Student: The target is a DUF397 domain-containing protein from Streptomyces: MNPVGCDGYEEHPLLHTRVRDTASRGEGELTAVTHELRGDGRSVRIAHIRPASGIEWTTSADNIRAAFEDPGAPTHRTA

The starting binder is an antibody Fv, numbered sequentially along each chain: VH: QVQLVQSGAEVKKPGASVKVSCKASGYTFTRNNIHWVRQAPGQGLEWMGYIDPARGRTKYNEKFRGKATMTSDTSASTAYMELSSLRSDDTAVYYCARGPYYSPLFAYWGQGTTVTVSS VL: DIVMTQSPSTLSASVGDRVTITCKASQDINGNLAWYQQKPGKAPKLLISDDNRLASGVPSRFSGSGSGTEFTLTISSLQPDDFATYFCQQLGYFPITFGQGTKLEIK

Backbone model:
């Protein structure tokens, strides 16, 4: 569907945007979507999310949603 | 107040080209992608692609590869889309749009530019 | 390409009615769906994000729901300002695609 490089990195429409993880309810920057092989041989899509704190977490790519930019909001929040 | 102001309507003959402009204001131009969306008369919306003004990088819907060329001028806070080898079925309203950051969640739209191609 | 199919194509309703517009995706889009309103001669206006949140300034009578391949936009009590064409958009996969539109007309 989306292009995937030989390194397993997917070109996703929300890359480098602020996203919300519906599983954890956390928000952060979507830094990567990777296709990863599980022990049972399935390939799964993993979203990598970086909050302002800088410590990334992962979730299923199925859990990410675009976050709104509030009108007049500052461009970035620093940690 | 984010604002996208597009160039005026164009009437062209088949085989010509046209360049539509989209001047941005009210935000830092290089912080967001500018997307282009077309709407043929009586039809729905078609995503054409985007330009990342900070890097000059583009992504095209494969349907418009070779037809559309997207560029930008950061000093003028303006995005451009050139359509080449115009045909009658290129007649449409062309919009520029942006979302938050690089997102295709289009919160802001230009007013549209009508391009009419007739013999 | 992911095909987004809206139904109905045209809907006639009266002020005060509850209306529902449906959008079906040709494959699972992971909940990445947004809704837009367009009035004649104007650009589309974002109504609902892909997290089913209302855009700034959009009245609470608008709501979105759905998952997998089927999504709905509901207007709980139609107002005169709501007669327009509505589009869904998937934003989970390139190329970005829109539904063909649902025209909401006064009865």

Where is the site?

Tutor: It spans the target's N-terminus, E11 to T17, R45, and D62 to F68. All structures and binding changes here are computed, not measured.

Student: What happens with heavy S103->H in CDR-H3, plus light Y93->N and F94->L in CDR-L3?

Tutor: A large predicted loss. The mutant cannot be placed reliably. In the parent sequence, heavy S103 touches target T17, while the two light-chain rings cover target M1, N2 and E11 to P13, so losing aromatic surface may matter.

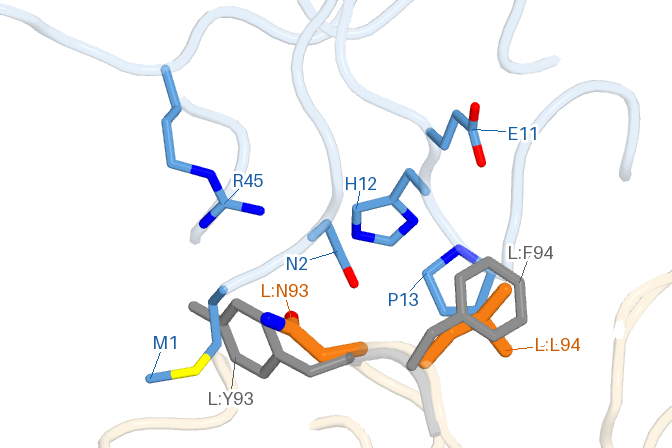
Light F94->L and Y93->N on the earlier pose, old side chains gray and new orange, with target M1, N2 and P13 in blue. Each close-up shows one of several predicted models, with close polar atoms joined by dashes; only those that persist from model to model count as bonds in the text.

Student: And light D50->Q in CDR-L2 with light F94->V?

Tutor: This is computed to be strongly unfavorable, with no dependable pose. Light D50 normally hydrogen-bonds to the target's A66 backbone. Glutamine may be too long there, and valine too small to replace the ring.

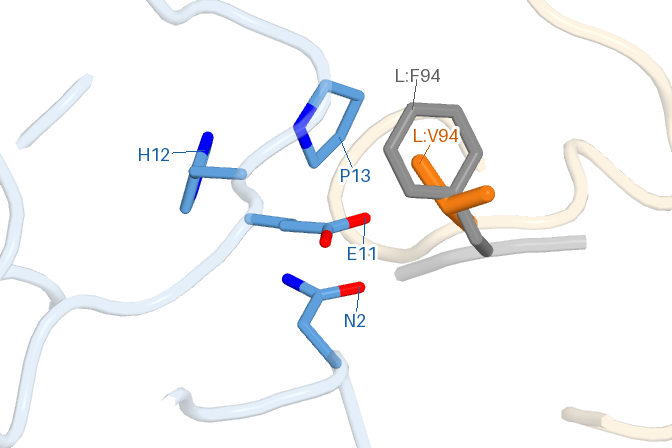
Light F94->V beside target N2 and E11 to P13.

Student: What about light D51->A in CDR-L2, with L91->Y and F94->W in CDR-L3?

Tutor: The modelled interface deteriorates. Light Y91 reaches target L14 and light W94 lies against target P3 and P13, but light I96 loses P13. Light A51 gives up only glancing contacts. Two enlarged side chains may crowd CDR-L3.

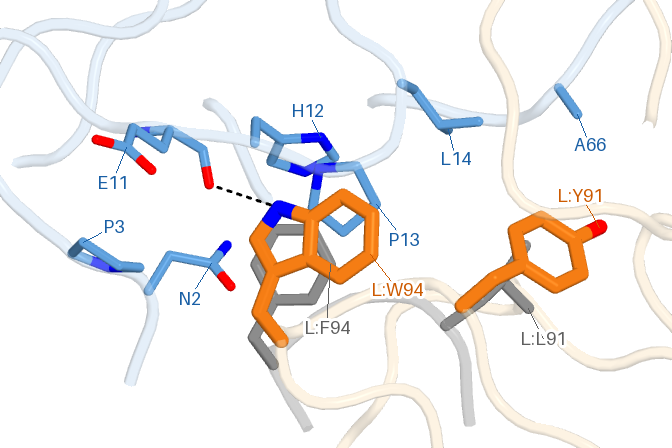
Light F94->W and L91->Y near target P3, P13 and L14.

Student: How does heavy L105->F in CDR-H3 fare with light I96->E in CDR-L3?

Tutor: It is expected to be a much weaker binder, and its placement is uncertain. Heavy L105 originally meets target F68, and light I96 meets target P13. Extra bulk or charge could disrupt these nonpolar contacts.

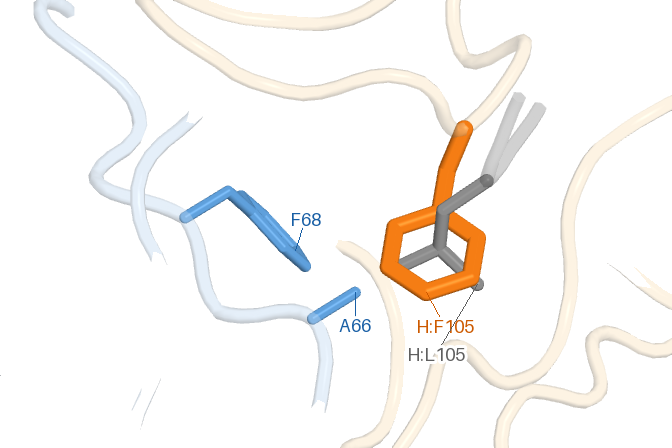
Heavy L105->F beside target A66 and F68.

Student: Suppose heavy R31->D and N32->L in CDR-H1 accompany light F94->L?

Tutor: The predicted loss is large, and no trustworthy pose emerges. Neither heavy residue steadily touches the target beforehand, so I suspect the missing light F94 ring, though CDR-H1 could act indirectly.

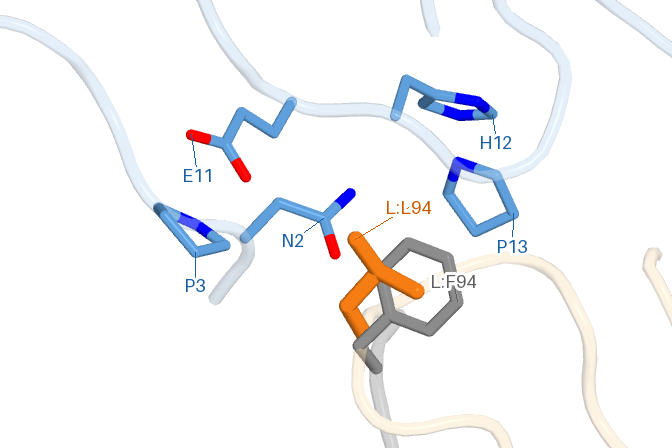
Light F94->L near target N2, H12 and P13.

Student: What of light N32->L in CDR-L1, with light Y93->F and F94->W?

Tutor: A predicted gain, and this becomes the parent sequence. Light L32 trades a hydrogen bond to the target's I64 backbone for packing against target L14 and R65. Light F93 still covers target M1 and N2 but lacks the hydroxyl for bonding to R45. Light W94 keeps target P13 and the backbone bond to N2. Better nonpolar packing is plausible, but no substitution can take sole credit.

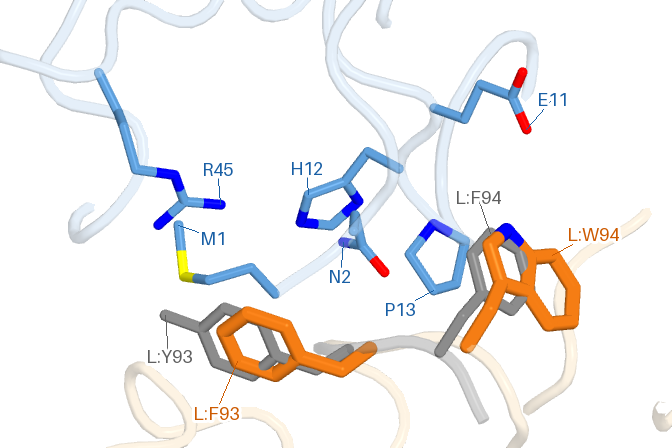
Light F94->W and Y93->F with target M1, N2, P13 and R45.

Student: And light A55->L in CDR-L2 with light L91->Y?

Tutor: That is computed to be unfavorable. Both positions go from grazing the target to packing against it, light L55 on target F68 and light Y91 on target L14. These added contacts don't explain the loss.

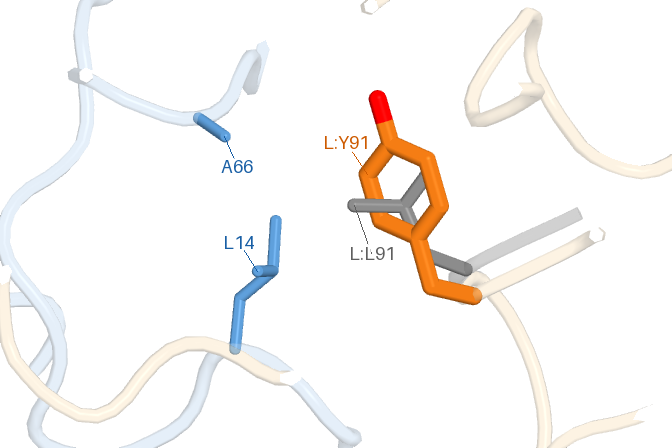
Light L91->Y near target L14 and A66.

Student: What do heavy R31->D and, in CDR-H3, Y101->N do?

Tutor: The modelled interface improves, and both enter the parent sequence. Heavy N101 keeps the tyrosine's contact with target R18 but drops E69, while heavy 31 still has no stable target contact. The contacts offer no clear explanation, though less positive charge might suit this arginine-rich site.

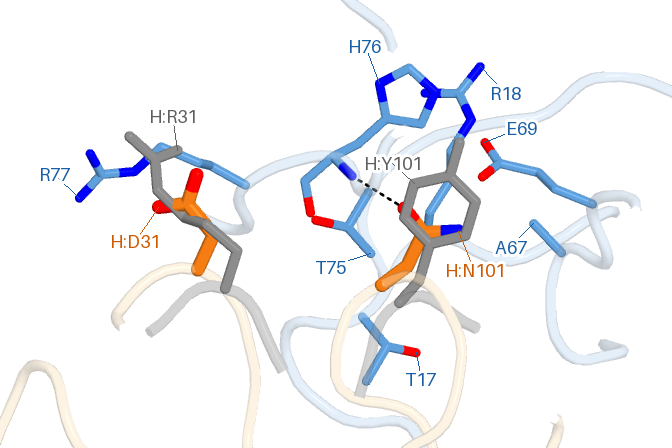
Heavy Y101->N and R31->D with target R18, E69 and R77.

Student: How about heavy Y102->T in CDR-H3 with light I96->Y?

Tutor: This mutant is expected to be a weaker binder. Heavy Y102 rests against target R77, whereas threonine only brushes target H16 and T17. Light Y96 still meets target P13, so the lost reach at heavy 102 may be responsible.

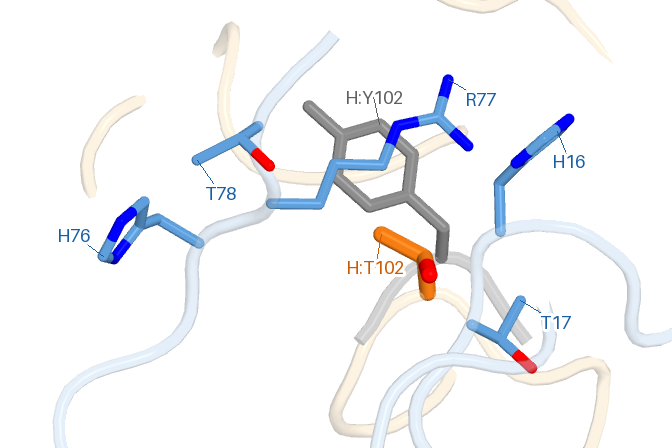
Heavy Y102->T with target H16, T17 and R77.

Student: And light F93->Y with W94->L?

Tutor: The modelled interface deteriorates sharply. Light Y93 retains target M1 and N2, and light L94 retains target N2 and P13, though light D50 loses a backbone hydrogen bond with target R65. Since light Y93 restores the starting residue, I suspect leucine, which lacks a flat face to lay against proline.

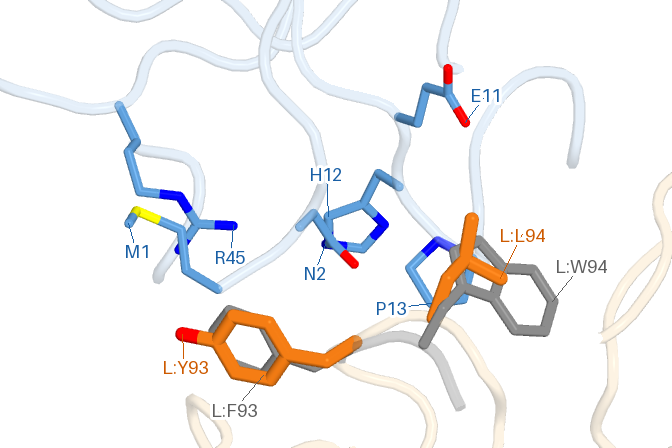
Light W94->L and F93->Y beside target M1, N2 and P13.

Student: What follows from light D51->Y and L91->E?

Tutor: A large predicted loss. The pose shifts, and light 51 loses its salt bridge to target R20 and most contact with R65, although light D50 picks up R20. Light E91 skims target P13, L14 and A66, probably poor company for a charge.

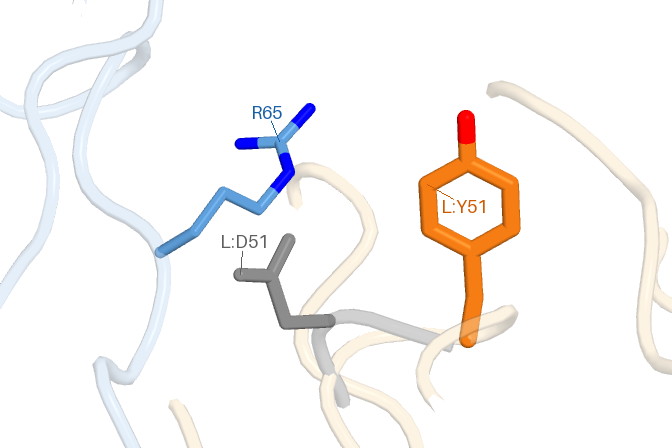
Light D51->Y near target R65, with the old binder laid onto the new pose.

Student: What about heavy R98->L and L105->W in CDR-H3, with light D50->Y?

Tutor: They are computed to be highly unfavorable, leaving the pose unresolved. In the parent sequence, heavy L105 fits against target A66 and F68, and light D50 hydrogen-bonds with target R65 and A66. Large rings may not fit there. Heavy R98 has no consistent target contact but could support its loop.

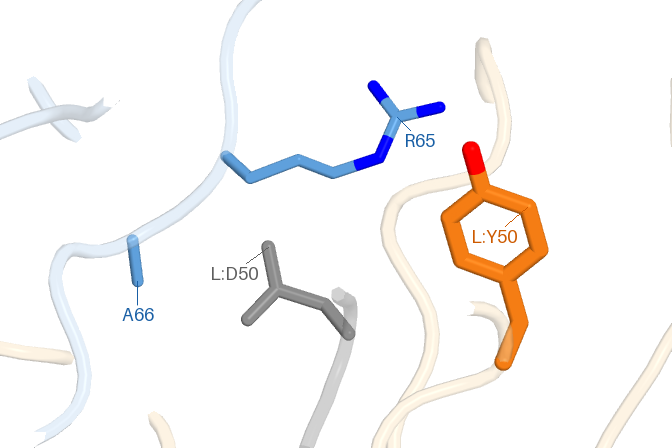
Light D50->Y laid onto the earlier pose, beside target R65 and A66.

Student: And light G31->Y in CDR-L1, R53->M in CDR-L2 and F93->R?

Tutor: A much weaker binder is expected. Light Y31 gains packing on target R65, and light M53 removes a like charge near target R20. However, light R93 abandons target M1 and N2, and light N30 loses hydrogen bonds to target R45 and R65. Those losses probably dominate.

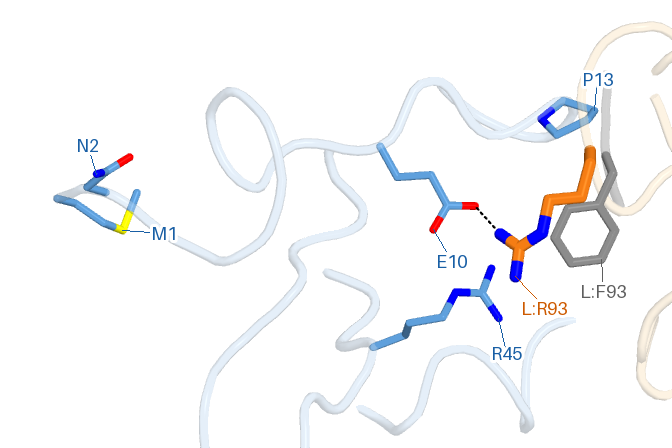
Light F93->R with target M1, N2, P13 and R45.

Student: How do heavy S103->T and P104->Y in CDR-H3 fare?

Tutor: The modelled interface deteriorates greatly. Heavy T103 keeps target T17 and adds A66, while heavy Y104 presses on target P13, previously just grazed. Contacts don't account for this; perhaps the rigid proline shapes CDR-H3.

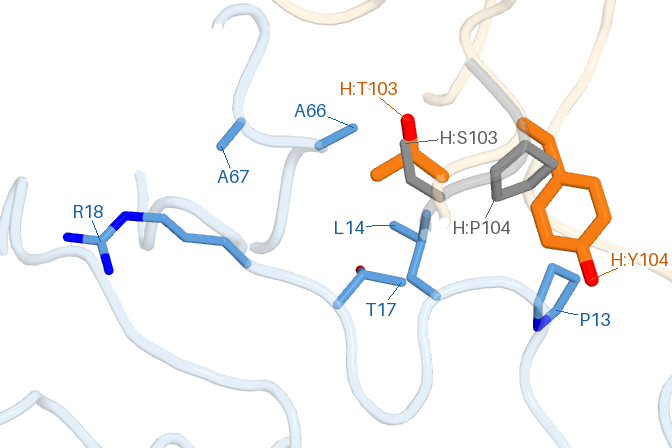
Heavy S103->T and P104->Y near target P13, T17 and A66.

Student: And heavy R98->Y with light F93->M?

Tutor: A predicted loss. Heavy 98 still makes no steady target contact, and light M93 keeps target M1 and N2. The cause is unclear, though flexible methionine may pack less well than a ring.

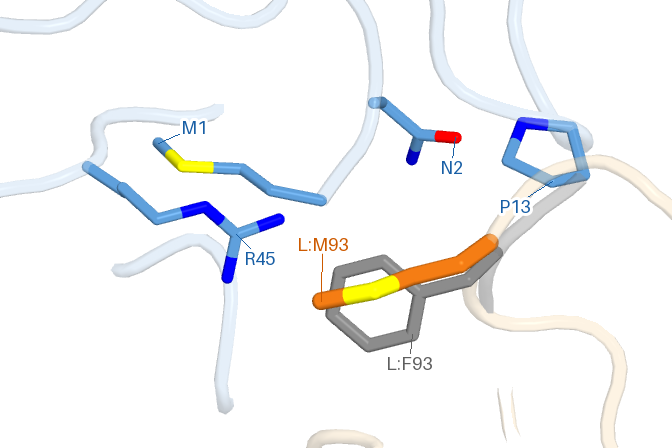
Light F93->M beside target M1 and N2.

Student: Which design is best overall?

Tutor: The one carrying heavy R31->D and Y101->N with light N32->L, Y93->F and F94->W. Its interface is confidently modelled, with a large predicted gain over the start: VH: QVQLVQSGAEVKKPGASVKVSCKASGYTFTDNNIHWVRQAPGQGLEWMGYIDPARGRTKYNEKFRGKATMTSDTSASTAYMELSSLRSDDTAVYYCARGPNYSPLFAYWGQGTTVTVSS VL: DIVMTQSPSTLSASVGDRVTITCKASQDINGLLAWYQQKPGKAPKLLISDDNRLASGVPSRFSGSGSGTEFTLTISSLQPDDFATYFCQQLGFWPITFGQGTKLEIK

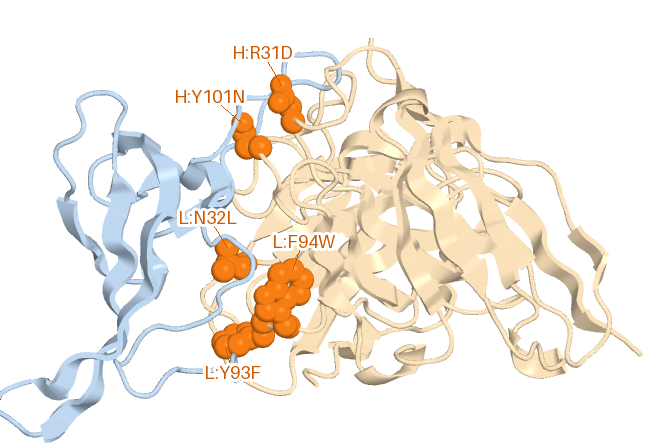
The final complex, target pale blue and binder pale orange, with substituted side chains as orange spheres.

Student: So what does this target want?

Tutor: The predictions favor aromatic rings at light 93 and 94, against target M1, N2 and P13, and leucine at light 32, against target L14 and R65. They favor short polar or acidic side chains nearby: light N30 bonds to target R45 and D62, light D50 to the target's A66 backbone, and light D51 to target R20. Heavy K59 pairs with target E11, heavy N101 and Y102 meet target R18 and R77, and aliphatic heavy L105 and light I96 cover target F68 and P13, respectively.

They disfavor leucine or valine at light 94, bulk or charge at light 91 and 96, rings at heavy 104 and 105, and replacing the CDR-L2 aspartates. Because every mutant combines substitutions, each of these preferences remains an inference.